# Mutating a minibinder against a Bacillota CDI immunity protein

The target was a CDI immunity protein domain-containing protein from Bacillota.

Target sequence: MFMNEKKIMDNEWNKNFIKGIFINKSRIMKCIDVILTKEEVVFDDVCMIATYSTYEDSDPEQCEMDEVVLSMEFAGYPEELSYLKYKEFFKLIEYGLEEKISRFEESEKEEILKELEKARSLVG

Starting binder sequence: SGRKRELLKNSKDPVKQLIAKVFDKMVEEGKLAEELIDVAAELLAEEAPKLTPEQIADFKELIDFYHKFFLDYYEKEKEEGKIPN

The predicted pose of the binder on its target:
Amino acid sequence: MFMNEKKIMDNEWNKNFIKGIFINKSRIMKCIDVILTKEEVVFDDVCMIATYSTYEDSDPEQCEMDEVVLSMEFAGYPEELSYLKYKEFFKLIEYGLEEKISRFEESEKEEILKELEKARSLVG
Amino acid sequence: SGRKRELLKNSKDPVKQLIAKVFDKMVEEGKLAEELIDVAAELLAEEAPKLTPEQIADFKELIDFYHKFFLDYYEKEKEEGKIPN
Repeated sequence: MFMNEKKIMDNEWNKNFIKGIFINKSRIMKCIDVILTKEEVVFDDVCMIATYSTYEDSDPEQCEMDEVVLSMEFAGYPEELSYLKYKEFFKLIEYGLEEKISRFEESEKEEILKELEKARSLVG
Repeated sequence: SGRKRELLKNSKDPVKQLIAKVFDKMVEEGKLAEELIDVAAELLAEEAPKLTPEQIADFKELIDFYHKFFLDYYEKEKEEGKIPN
């Protein structure tokens, strides 16, 4: 039986994570909304973004109140985690949008950018 | 972990459901990271009539993304001596 271990990942992993989940507007908007709501988002069985409210204090995965946790877990393999302050997470979102935003219709771009500005106001 | 599966139990998104099925099948059959594309292709062939072209495209893009991460994880573990070559 494969044992669940946790692995702490680096910034290059973060960059790949964000670019990979930004396949459509829905995932982009849900990702930005983590900053607005402080609530987790589960993209699928492998991939989620967690917040302080995701975990109980006794959970080893628990983060600080001002952090998010980027998570990838392939069934049967150790969960990969990266802990980011909300300001760092916002900058990662901006990085992910650099090549993706031009793909969208103008009204969709406006919606994404409007949501991004709401998030910017919250992280300072 | 079981947390992601618990949080998905009320999901109505067919793409999310199909991703979950892929990884369940990988575990059930003892498949390796290299086999993800093949497992995904089998399940997609079965489920494609129930999906829109956009959903199929999203699924394929996600599988390619996860395949890259899965292989990179596996290769990193081999380089660090944690998994035999």

Every structure and binding outcome described here was computed rather than measured.

## Step 1: K82E

With K82E, predicted binding was essentially unaffected, and the starting design remained the incumbent. Neither side chain at this binder loop position kept in contact with the target, which probably explains why reversing the charge mattered so little.

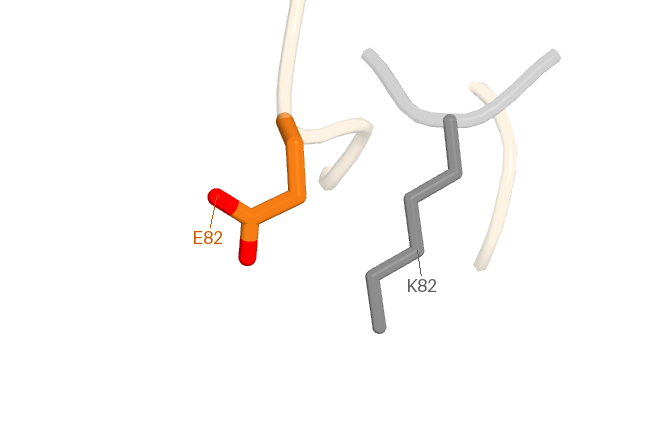
K82E, with the old binder laid onto the new pose, the old side chain gray and the new one orange; target residues, otherwise blue, are too distant to be drawn. Here and below, any dashes link polar atoms that lie close in one sampled model; the text follows the consensus of the predictions, so the two can differ.

## Step 2: R3K

Relative to the incumbent, R3K made the predicted interaction stronger, and it was carried forward. In binder helix 1, arginine had rested against target T54 and hydrogen-bonded to its backbone. Lysine gave up that bond but lay against target M48, T54 and Y55, while binder K4 gained contact with target V42. The slimmer side chain apparently fitted this surface better.

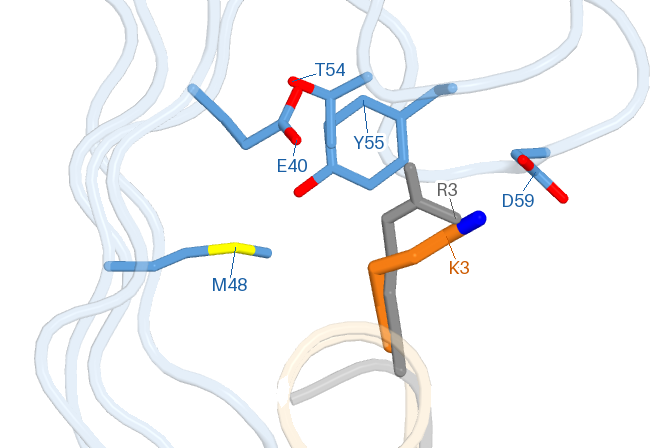
R3K beside target M48, T54 and Y55.

## Step 3: R5H

Carrying R5H, the modelled complex appeared less stable than the incumbent, so arginine stayed. This helix 1 residue traded a salt bridge with target D45 for contact with target V42, and contacts elsewhere rearranged. Histidine, shorter and mostly uncharged, was probably a poor partner for the aspartate.

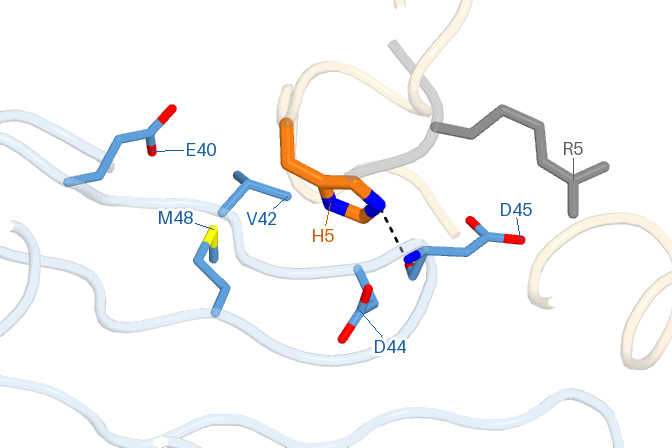
R5H near target V42, D44 and D45, with the old binder laid onto the new pose.

## Step 4: K3H

K3H was a large predicted regression from the incumbent and was dropped. Histidine hydrogen-bonded to target E40 but abandoned M48, T54 and Y55. Next door, binder K4 lost target D45, V46 and C47, suggesting that the new bond could not repay the lost packing.

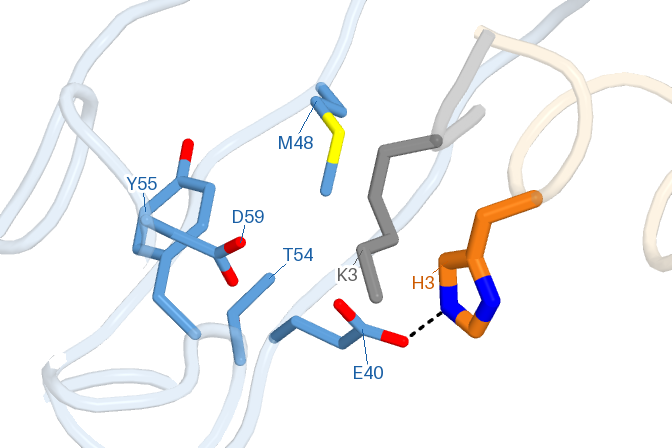
K3H with target E40, M48, T54 and Y55.

## Step 5: S1H+I19E

With S1H+I19E made, binding was expected to be far poorer, and neither mutation was kept. In the incumbent's model, the backbone of binder S1 had hydrogen-bonded to target E61, and I19 in helix 2 had leaned on target D44. The variant could not be placed reliably. A glutamate beside that aspartate could be repulsive, but neither mutation was tried alone.

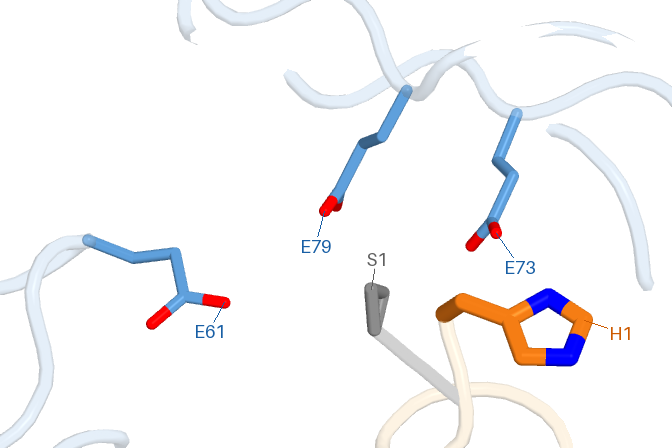
S1H with target E61, E73 and E79.

## Step 6: E77L

For E77L, predicted binding improved greatly, and the variant became the incumbent. The glutamate in binder helix 4 had formed a salt bridge with target K7; leucine instead settled against target Y77. Binder Y73 exchanged contact with that tyrosine for a hydrogen bond to the backbone of target P78, and binder D24 no longer crowded the like-charged target D45. Covering an aromatic ring was plausibly worth more than the ion pair.

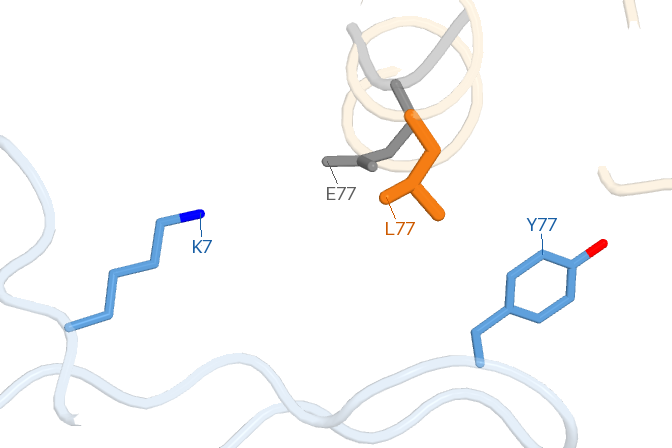
E77L with target K7 and Y77.

## Step 7: R5I+F70H

Compared with the incumbent, R5I+F70H weakened the predicted interaction and was set aside. Binder I5 lost the salt bridge to target D45 and found no lasting partner. In helix 4, H70 still met target F74 and Y77, but with a more polar ring. Either mutation could have been responsible.

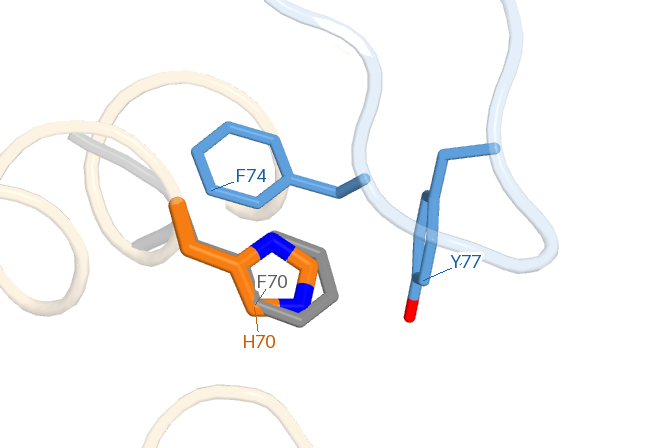
F70H beside target F74 and Y77.

## Step 8: Y66R

With Y66R, the computed complex appeared far less stable, so tyrosine stayed. From helix 4 it had hydrogen-bonded to target D44 and nestled among V46, C47, M72 and F74. The variant had no trustworthy binding pose, but a flexible, charged side chain presumably suited this largely nonpolar patch badly.

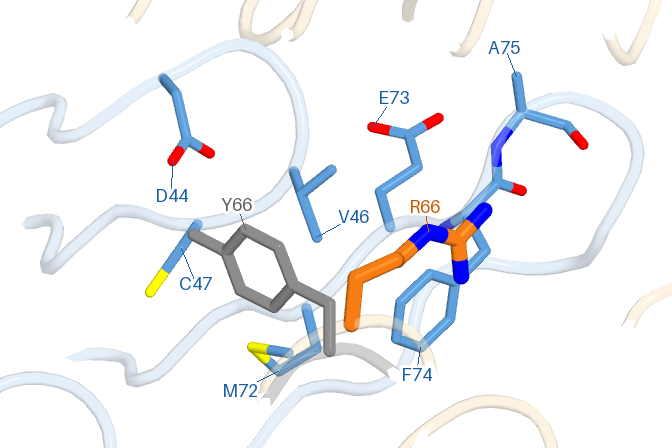
Y66R laid onto the earlier design's pose, with target D44, V46, C47, M72 and F74.

## Step 9: L62F

L62F marked a steep predicted decline from the incumbent and was discarded. The helix 4 leucine had sat against target I23 and R27. The variant's placement was uncertain, so crowding by the larger ring was only a plausible explanation.

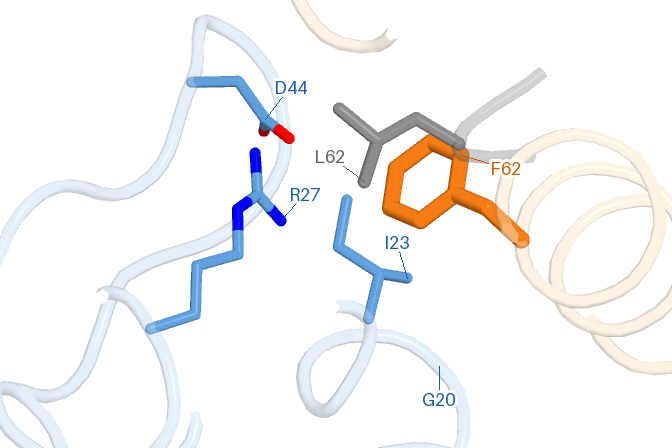
L62F near target G20, I23 and R27.

## Step 10: E61P

Once E61P was made, binding was predicted to be much poorer, and the incumbent stood. Binder E61 had touched target I23, and no dependable pose emerged for the variant. Proline lacks the backbone amide hydrogen that a helix uses, so it may have distorted helix 4.

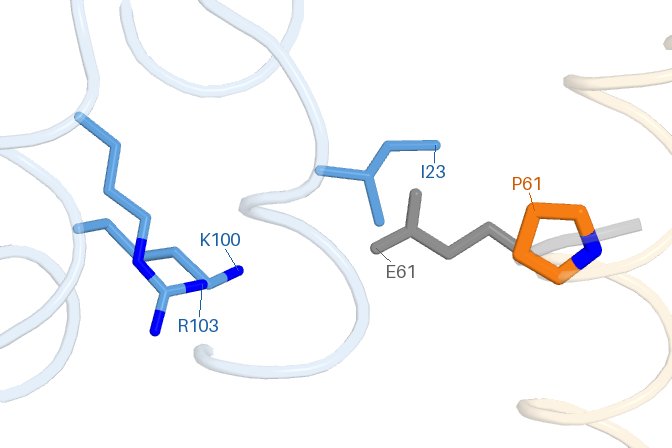
E61P with target I23, K100 and R103.

## Step 11: F65N

In the case of F65N, predicted binding suffered, and phenylalanine was retained. Its ring on helix 4 had covered target F17, G20, I21 and M72. Asparagine reached only G20, hydrogen-bonding to its backbone, and some contacts near the binder's N-terminus slipped. Placing an amide against this nonpolar surface may have cost more than the bond returned.

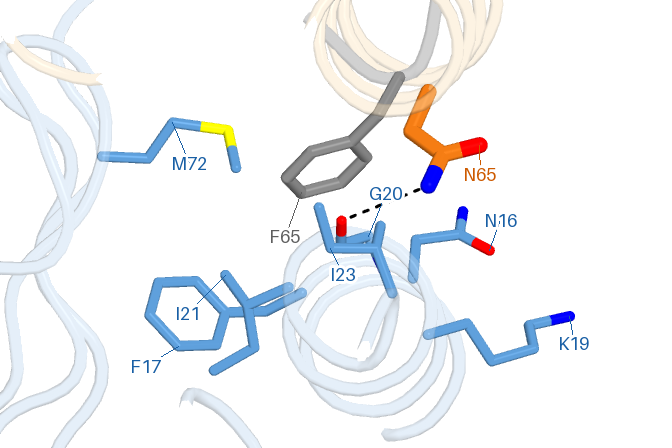
F65N with target F17, G20, I21 and M72.

## Step 12: K4E

Against the incumbent, K4E made the modelled interaction far weaker and was rejected. The helix 1 lysine had run along target V42 and D45 through M48, hydrogen-bonded to S71 and formed salt bridges with E73 and E79. Glutamate held none of these, and the pose shifted, most likely because this acidic site repelled it.

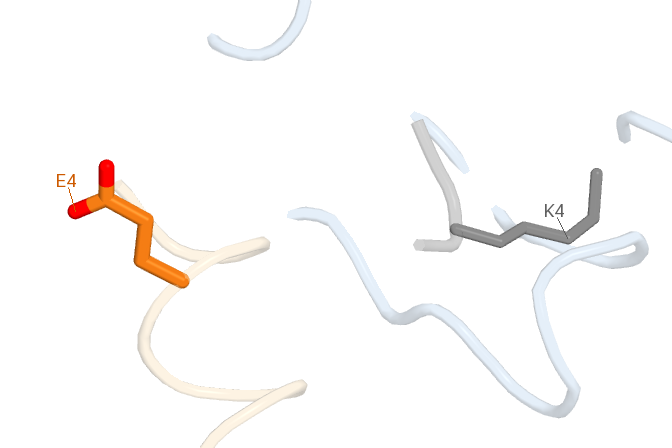
K4E, with the old binder laid onto the new pose and no target residue close enough to be drawn.

## Step 13: F65T

Carrying F65T, the predicted complex appeared about as stable as the incumbent, which was kept. Threonine touched only target G20, so losing the ring could not by itself explain the asparagine result. Perhaps this compact, partly nonpolar side chain was easier to accommodate than an amide.

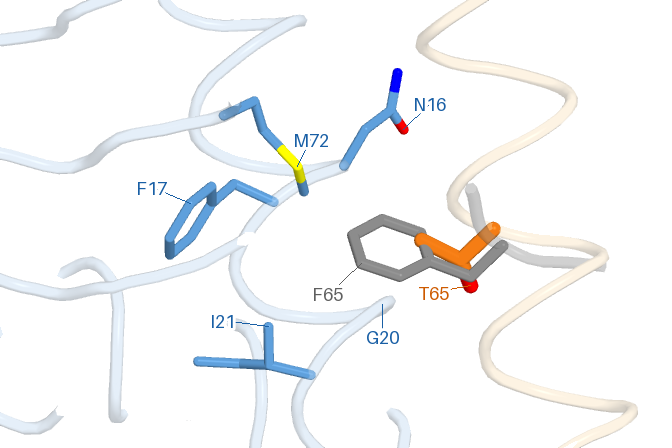
F65T beside target F17, G20, I21 and M72.

## Step 14: K16M

K16M brought no appreciable predicted change and was not adopted. In helix 2, methionine preserved contact with target F43 and D44. It removed a positive charge near target K30 but also a hydrogen bond to the backbone of target V42, effects that may have cancelled.

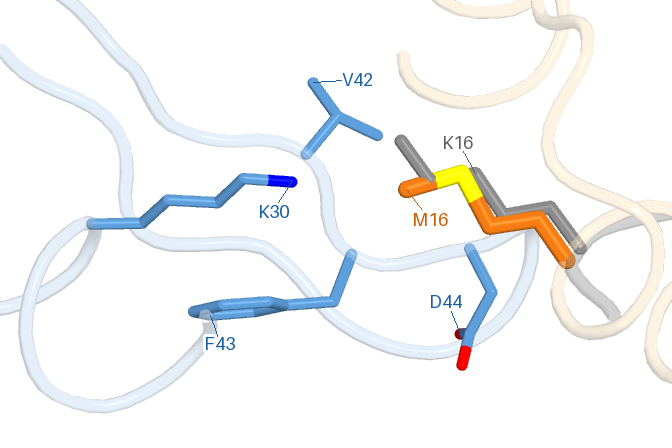
K16M with target K30, V42, F43 and D44.

## Step 15: R5T+F65T

With R5T+F65T in place, binding was expected to be far poorer, and the incumbent held. Binder R5 had paired with target D45, and binder F65 had covered the patch around target G20; the variant could not be positioned with confidence. Since F65T alone had been tolerated, suspicion fell on R5T, by itself or through weakening both sites together.

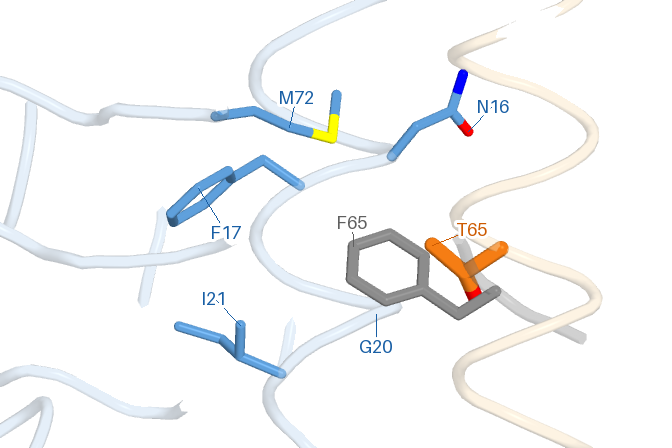
F65T in the paired variant, with target F17, G20, I21 and M72.

## Step 16: L62A

As for L62A, predicted binding suffered badly, and leucine stayed. No reliable pose emerged, but alanine was probably too short to reach target I23 and R27 as leucine had. Together with L62F, this suggested a site particular about size and shape.

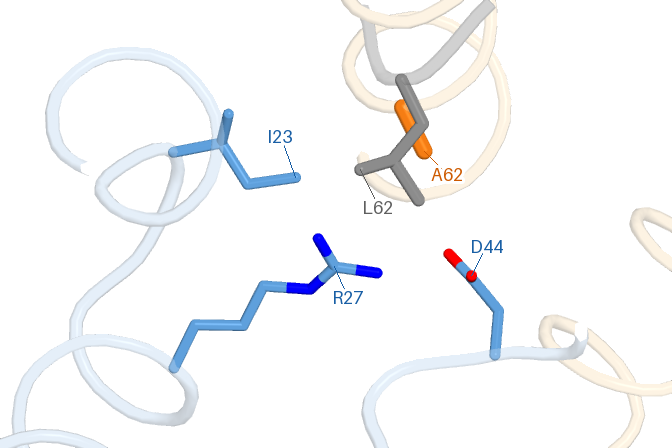
L62A near target I23, R27 and D44.

## Step 17: F70Y

Relative to the incumbent, F70Y made the computed interaction weaker and was not kept. Both rings met target F74 and Y77. Elsewhere, binder K16 lost target D44, while binder E61 gained a salt bridge with target K100. These contacts did not clearly explain the decline.

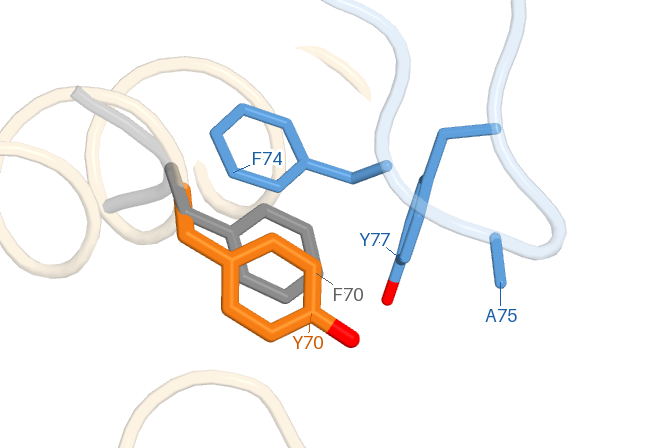
F70Y beside target F74, A75 and Y77.

## Step 18: A33P+K76R

Bearing A33P+K76R, the modelled complex appeared more stable and became the incumbent. In helix 3, alanine had made no persistent contact, whereas proline just grazed target Y77. In helix 4, arginine maintained lysine's salt bridge with target E80. Binder Y73 also regained contact with target Y77. Closer packing around that ring may have helped, but neither mutation could be credited separately.

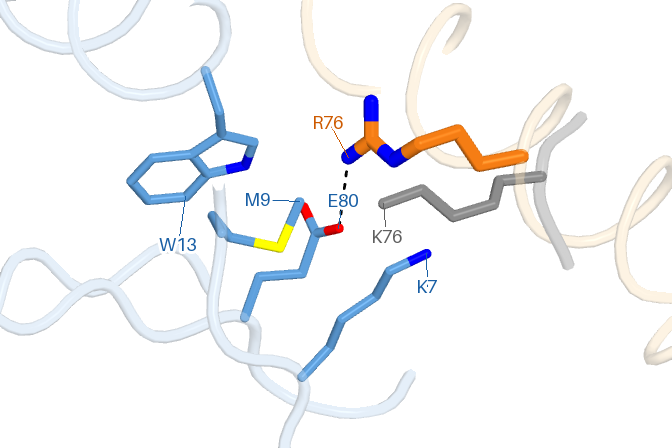
K76R with target K7, M9, W13 and E80.

## The best design and what the target favored

The best design carried R3K+A33P+K76R+E77L and was predicted to bind far better than the start, with a confidently modelled interface.

Final sequence: SGKKRELLKNSKDPVKQLIAKVFDKMVEEGKLPEELIDVAAELLAEEAPKLTPEQIADFKELIDFYHKFFLDYYERLKEEGKIPN

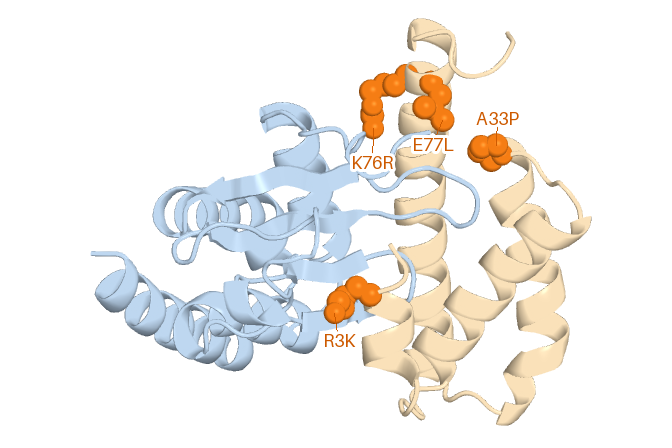
The final complex, with the target pale blue, the binder pale orange and side chains that differ from the start as orange spheres.

On binder helix 1, the predictions favored positive charge facing the target's acids: K4 for target E73 and E79, and R5 for target D45. At binder position 3 they preferred lysine, lying along target M48, T54 and Y55, to arginine or histidine.

On helix 4, they favored well-fitted hydrophobic side chains: L62 against target I23 and R27, Y66 on the nonpolar patch with a hydrogen bond to target D44, F70 against target F74 and Y77, and leucine rather than glutamate at 77. Binder position 65 tolerated threonine alone but not asparagine, while K16M and K82E made little difference.

The predictions argued against reversing the charge at binder position 4, removing it at 5, resizing L62, putting arginine at 66, adding a hydroxyl at 70, or introducing proline into helix 4 at 61. They also suggested that a new hydrogen bond was a poor trade when it displaced broad packing.